Scientist: The target is a barstar (barnase inhibitor) domain-containing protein from Clostridia.

Target sequence: MVLRCFSAPDEKVNLCFYPCSCGTGPGDHDTYCQESLCIYDTDYTKLLLSYLESEFPEFDVCWDNRIPAGTWNIIIQKIENDMSHIHFDDTVFDFYSRFISWIADALEQEDMIIVKGNQ

Starting minibinder: MSVLEAIREARRKLYEVRRRKILRGESTDDIKEVSEIYKSLAKELGGNEEVAERIAEIIEENPDRMKEREFVEEVAREAERLL

Predicted complex (target, then binder):
């Protein structure tokens, strides 16, 4: 699934979000059970990076970010709070609404969402 | 700044270079200078060319592992031991 807010031609730089069950022991691997969400550079840079970096200080676009459900719930709560207190235009508000819904749906079945860049 | 933070900053600078080339439709084949940028920043951290060279060797030998946070943290700890 791809989620867009701003129109941009030929976007090839992205972050993808992979709901998974994290491994519990040596040699265990993450299991991806759901379709991923992909968000292009303009959208995640402008709309998401500040929330991710604030609540997950180890966040880095250059590595695989294993973000547990507890941290996601805080991220979502902050976005929801801002949606209640900041007047976003309709397209930005719709983007955040759809992003939050996707994250919440994924976390009903998984305990982690891994965020990976394609660079 | 810590060695880990310097490695992350170098990685982010390479990411920005790659991002700009991709968005402009340019080739990214010339970005095989990853180790040179890391070597330059590791040198700034310690001022020690031998440590910078060791960091660059580790990165060049393990390019796919630089996406693993734990590996990047291990590289940083190794660099700190050598400083």
């Amino acid at each position: 699934m791809v989620l867009r807010c701003f129109s941009a031609p030929d976007e090839k730089v992205n972050l993808c979000f992979y709901p998974c069950s994290c491994g519990t022991g040596p040699g265990d691997h993450d299991t991806y059970c759901q379709e991923s969400l992909c968000i292009y550079d303009t959208d995640y840079t402008k709309l998401l990076l500040s929330y991710l970096e604030s609540e997950f200080p180890e966040f880095d676009v250059c590595w695989d970010n294993r973000i547990p459900a507890g941290t996601w719930n805080i991220i979502i709560q902050k976005i929801e709070n801002d949606m209640s207190h900041i007047h976003f235009d309709d397209t930005v508000f719709d983007f955040y609404s759809r992003f939050i819904s996707w994250i919440a749906d994924a976390l009903e079945q998984e305990d982690m969402i891994i965020v990976k860049g394609n660079q | 700044m810590s060695v880990l933070e310097a490695i992350r900053e170098a990685r982010r600078k390479l990411y920005e270079v790659r991002r700009r080339k991709i968005l402009r439709g340019e080739s990214t084949d010339d970005i095989k200078e990853v180790s040179e940028i890391y070597k330059s920043l590791a040198k700034e951290l310690g001022g020690n060319e031998e440590v910078a060279e060791r960091i660059a060797e580790i990165i060049e030998e393990n390019p796919d592992r630089m996406k693993e946070r734990e590996f990047v943290e291990e590289v940083a700890r190794e660099a700190e031991r050598l400083l």

Colleague: Every structure and outcome we discuss is a computer prediction rather than a measurement.

Scientist: Binder Leu23, in helix 1, only grazes target Asp41. Suppose someone swaps in p.Leu23Tyr. Would that be an upgrade for predicted binding?

Colleague: No, a downgrade, so the starting design stays as the parent. The variant has no reliable placement on the target, which leaves the cause unclear.

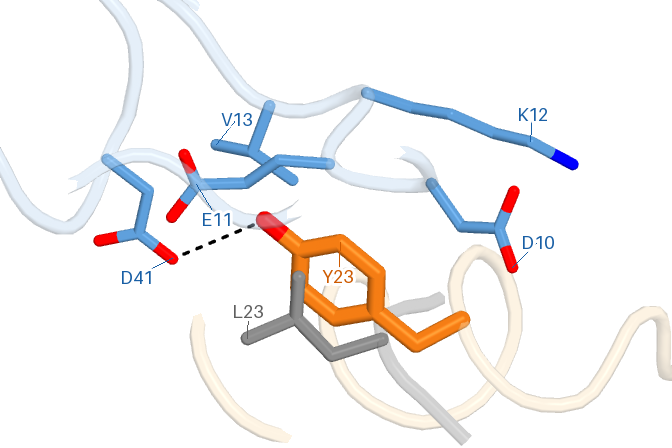
Binder p.Leu23Tyr, with the old side chain gray, the new one orange, and target residues including Asp10, Val13 and Asp41 blue. Dashes in these pictures mark polar contacts in a single prediction; the text follows the consensus of the predictions, so the two can differ.

Scientist: Next door, binder Ile22 rests against target Lys12 and Val13. Is the p.Ile22Lys variant an upgrade or a downgrade?

Colleague: A large predicted downgrade. Its bound position is uncertain, but the mutation probably spoils a hydrophobic contact while bringing a positive charge near target Lys12.

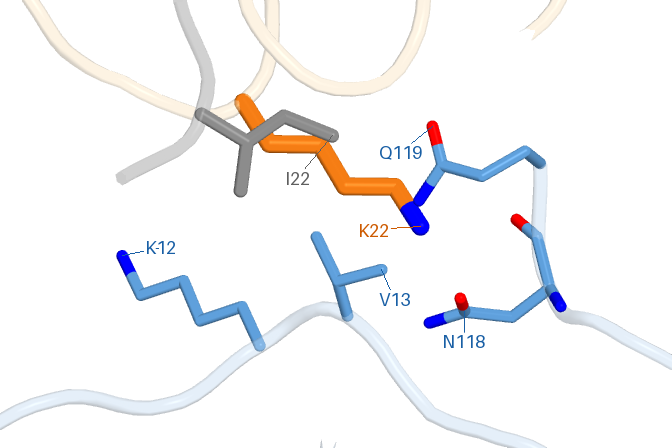
Binder p.Ile22Lys, overlaid on the parent's pose near target Lys12 and Val13.

Scientist: In helix 1, binder Arg8 salt-bridges target Asp60, lies against Trp63 and hydrogen-bonds to the Phe59 backbone. Binder loop residue Lys67 touches target Gln119 and shares a backbone hydrogen bond with Asp64. Is p.Arg8Lys with p.Lys67Thr bad news?

Colleague: Yes, predicted binding suffers, and no dependable pose emerges. Lysine keeps the charge but may miss arginine's reach and hydrogen bonding, though either mutation could be responsible.

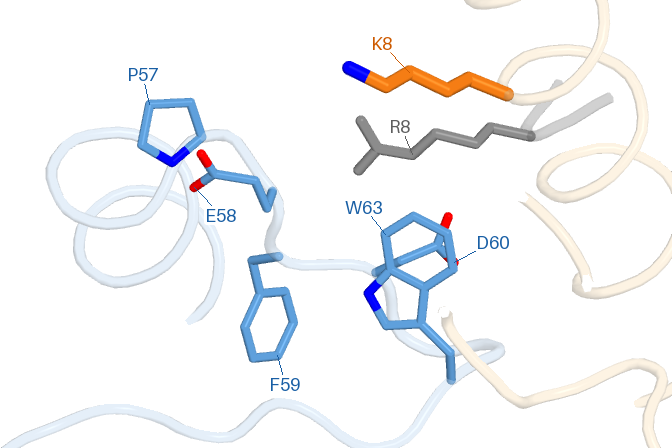
Binder p.Arg8Lys, overlaid on the parent's pose near target Phe59, Asp60 and Trp63.

Scientist: Binder Arg11, in helix 1, leans on target Cys62. Would swapping in p.Arg11Met be an upgrade?

Colleague: No, a predicted downgrade, with the new contacts unresolved. Methionine is also long and flexible, so arginine's charged, polar tip may be what matters.

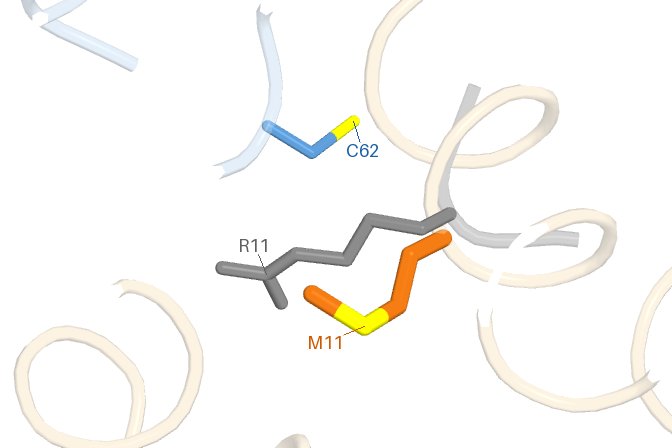
Binder p.Arg11Met beside target Cys62.

Scientist: Take binder Lys67 alone, with its contacts to target Asp64 and Gln119. Is p.Lys67Tyr an upgrade or a downgrade?

Colleague: A large downgrade in modelled binding, with no trustworthy pose. Tyrosine could make the same backbone bond, so I suspect the ring's bulk or the lost charge.

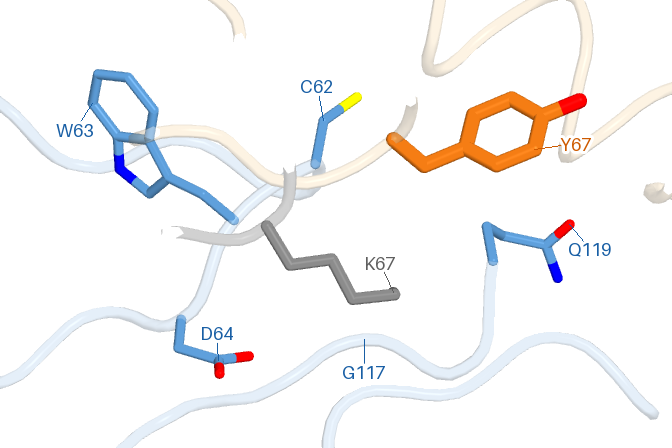
Binder p.Lys67Tyr, superimposed on the parent's pose near target Asp64 and Gln119.

Scientist: Binder Arg12, in helix 1, also salt-bridges target Asp60. Is it bad news to combine p.Arg12Leu with p.Lys67Gln, at the loop contact with target Asp64 and Gln119?

Colleague: Yes, binding is expected to suffer. The arrangement is uncertain, and although leucine cannot form that salt bridge, its effect can't be separated from the loop mutation's.

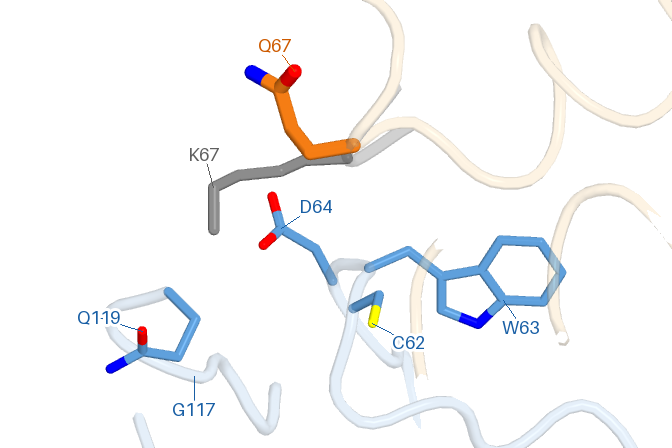
Binder p.Lys67Gln, overlaid on the parent's pose near target Asp64 and Gln119.

Scientist: Binder Arg19, in helix 1, sits against target Asp41 in a salt bridge. Suppose someone swaps in p.Arg19Lys. An upgrade?

Colleague: Yes, a large predicted upgrade, and this variant becomes the parent. Lys19 keeps the salt bridge and also nestles against target Val13. Its slimmer tip probably fits better where an acidic residue adjoins a hydrophobic one.

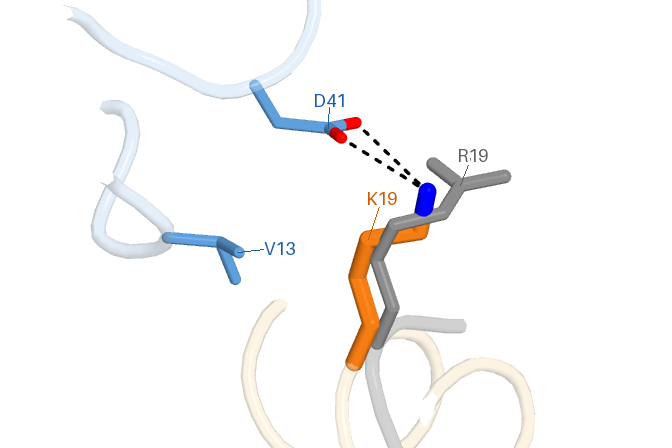
Binder p.Arg19Lys with target Val13 and Asp41.

Scientist: In this parent, binder Arg11 touches target Cys62 and hydrogen-bonds to its backbone, while binder Lys67 keeps its backbone bond to target Asp64. Is p.Arg11Asn with p.Lys67Val an upgrade or a downgrade?

Colleague: A large computed downgrade, without a settled pose. Asparagine may be too short to reach, and branched valine may strain the loop, but neither effect is isolated.

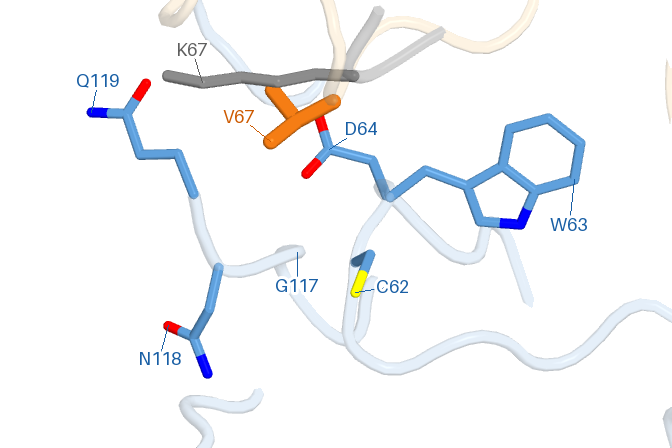
Binder p.Lys67Val near target Trp63, Asp64 and Gln119.

Scientist: Binder Tyr15, in helix 1, hydrogen-bonds to target Tyr44 and covers Val61 and Cys62. Binder Ile22 still meets target Lys12 and Val13. Frankly, is p.Tyr15Ile with p.Ile22Met bad news?

Colleague: Yes, predicted binding suffers badly, and the new contacts are unclear. Losing tyrosine's ring and hydroxyl is a plausible cause, though the methionine may contribute.

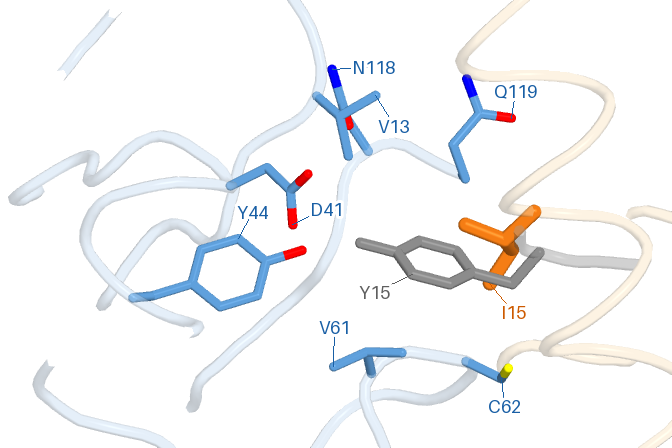
Binder p.Tyr15Ile near target Tyr44, Val61 and Cys62.

Scientist: Binder Arg8 still engages target Phe59, Asp60 and Trp63. Would p.Arg8Asp on its own be an upgrade?

Colleague: No, a large predicted downgrade. The binder can't be placed reliably, but a short acidic side chain would likely lose those contacts and repel target Asp60.

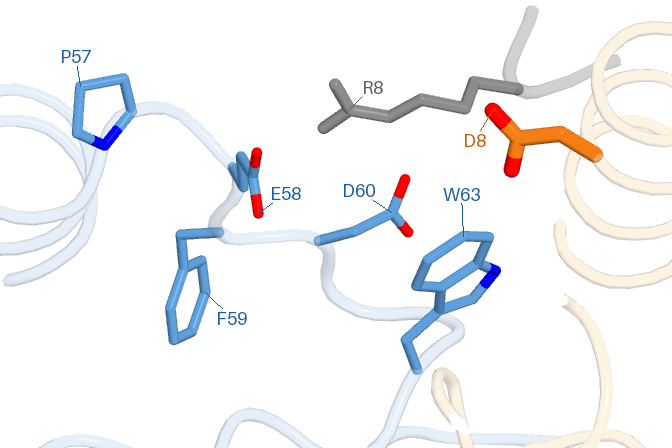
Binder p.Arg8Asp near target Glu58, Phe59, Asp60 and Trp63.

Scientist: Binder Lys21 and Leu23, both in helix 1, make no consistent target contact in this parent. Is p.Lys21Glu with p.Leu23Tyr an upgrade or a downgrade?

Colleague: A predicted upgrade, and both mutations join Lys19 in the parent. Tyr23 lies against target Asp10 and Val13, while Glu21 has no lasting target partner. Elsewhere, hydrogen bonds appear from binder Arg8 to the target Glu58 backbone, binder Arg18 to target Gln119, and binder Lys67 to the target Asn118 backbone.

The ring may extend the interface, yet tyrosine alone was a downgrade in the starting design. Its value seems to depend on Lys19, Glu21 or both.

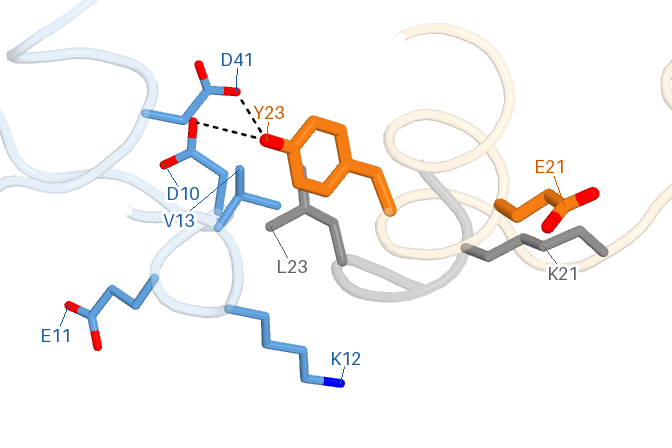
Binder p.Leu23Tyr and p.Lys21Glu, with target Asp10, Val13 and Asp41.

Scientist: Binder Lys43, in helix 2, has no regular contact with the target. Is p.Lys43Glu bad news?

Colleague: No, it's neutral news for predicted binding, and the parent stays. Glu43 doesn't engage the target either, which probably explains the tolerance. Binder Tyr15 picks up target Val13, and binder Tyr23 trades target Asp10 for Glu11.

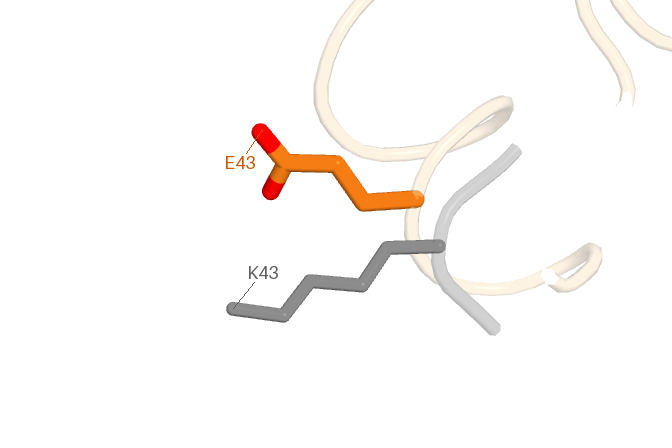
Binder p.Lys43Glu, with no target residue close enough to draw.

Scientist: Binder Arg69, in helix 4, salt-bridges target Glu58, rests on Trp63 and uses its backbone to hydrogen-bond to Asp64. Suppose someone swaps in p.Arg69Leu. An upgrade?

Colleague: No, a large downgrade in expected binding, with no clear pose. Leucine cannot keep the salt bridge, and hydrophobic contact alone is apparently a poor substitute.

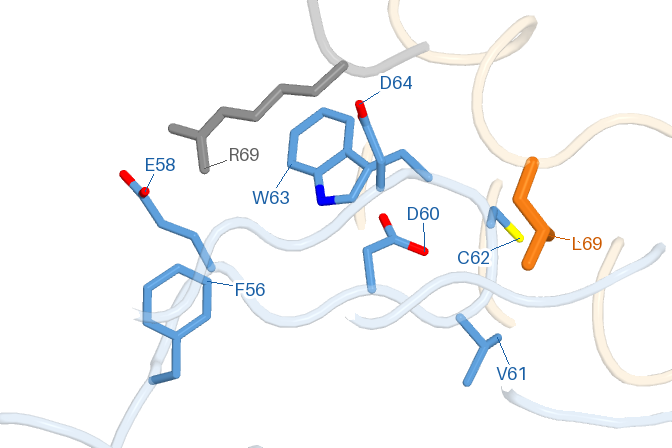
Binder p.Arg69Leu, superimposed on the parent's pose near target Glu58, Trp63 and Asp64.

Scientist: For that same arginine, beside target Glu58, Trp63 and Asp64, is p.Arg69His an upgrade or a downgrade?

Colleague: A predicted downgrade. His69 touches target Trp63, Asp64 and Arg66, keeps the backbone bond and adds a hydrogen bond to Asp64, but loses Glu58. A polar ring seems to replace only part of what arginine offers.

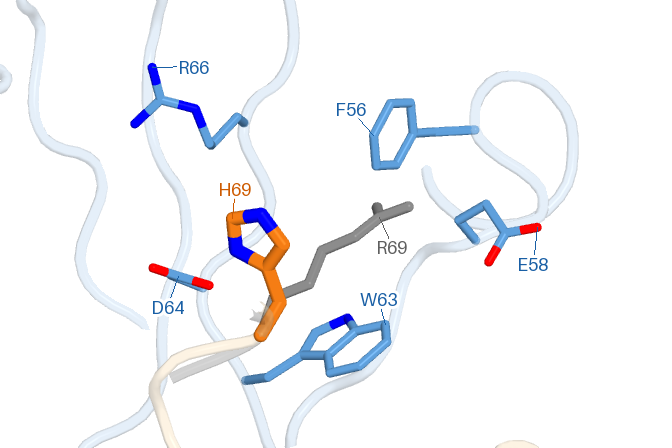
Binder p.Arg69His with target Glu58, Trp63, Asp64 and Arg66.

Scientist: Binder Lys19 touches target Val13 and salt-bridges Asp41. Honestly, is p.Lys19Tyr bad news?

Colleague: Yes, modelled binding drops sharply, and the pose is uncertain. Both arginine and lysine pair with target Asp41, whereas tyrosine lacks the charge and may crowd the site.

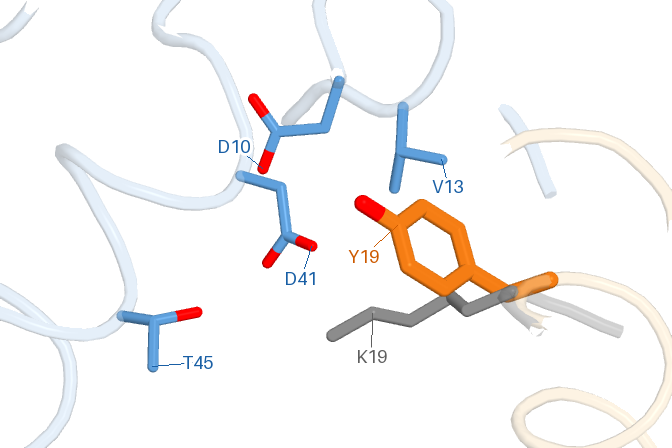
Binder p.Lys19Tyr, overlaid on the parent's pose near target Val13 and Asp41.

Scientist: Binder Lys67 now hydrogen-bonds to the backbones of target Asp64 and Asn118 and touches Gln119. Would p.Lys67Leu be an upgrade?

Colleague: No, a large predicted downgrade, with no reliable contacts to inspect. Leucine lacks lysine's amino group, so it probably forfeits the bond to target Asn118.

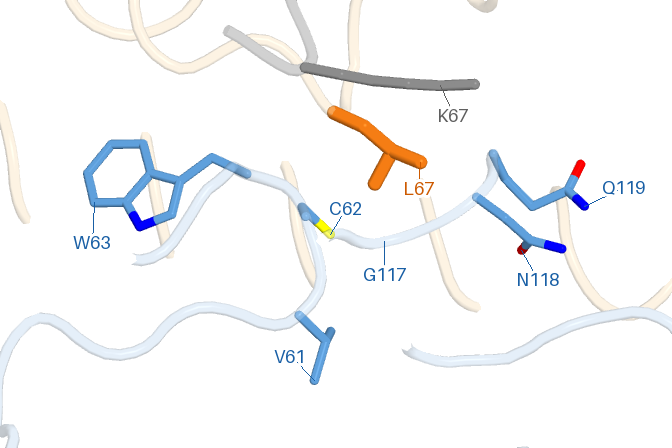
Binder p.Lys67Leu near target Trp63, Asn118 and Gln119.

Scientist: Which design comes out best overall?

Colleague: The one carrying p.Arg19Lys, p.Lys21Glu and p.Leu23Tyr. Its interface is confidently modelled, and its predicted binding is far better than the starting design's.

Final sequence: MSVLEAIREARRKLYEVRKREIYRGESTDDIKEVSEIYKSLAKELGGNEEVAERIAEIIEENPDRMKEREFVEEVAREAERLL

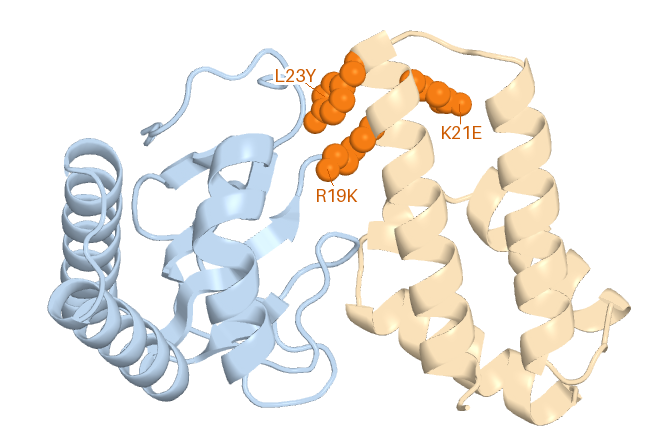
The whole final complex, with the target pale blue, the binder pale orange, and the side chains changed by p.Arg19Lys, p.Lys21Glu and p.Leu23Tyr as orange spheres.

Scientist: So what does this target want from a binder?

Colleague: The predictions favor positive side chains facing its acidic residues: binder Arg8 and Arg12 at target Asp60, binder Arg69 at target Glu58, and binder Lys19, in preference to arginine, at target Asp41. They also favor long hydrogen-bond donors, with binder Arg11 and Lys67 reaching the backbones of target Cys62 and Asn118, respectively.

Aromatic and hydrophobic side chains complete the modelled interface. Binder Tyr15 covers target Val61 and Cys62 while bonding to Tyr44, binder Ile22 and Tyr23 meet target Val13, and binder Val72 rests on target Trp63. The evidence is thinner for Arg12 and Tyr15, which change only in pairs, and for Val72, which never changes. Tyr23 is favored only in a design that also has Lys19 and Glu21.

The predictions argue against an acid at binder position 8, lysine at 22, and uncharged replacements at 11, 19, 67 or 69.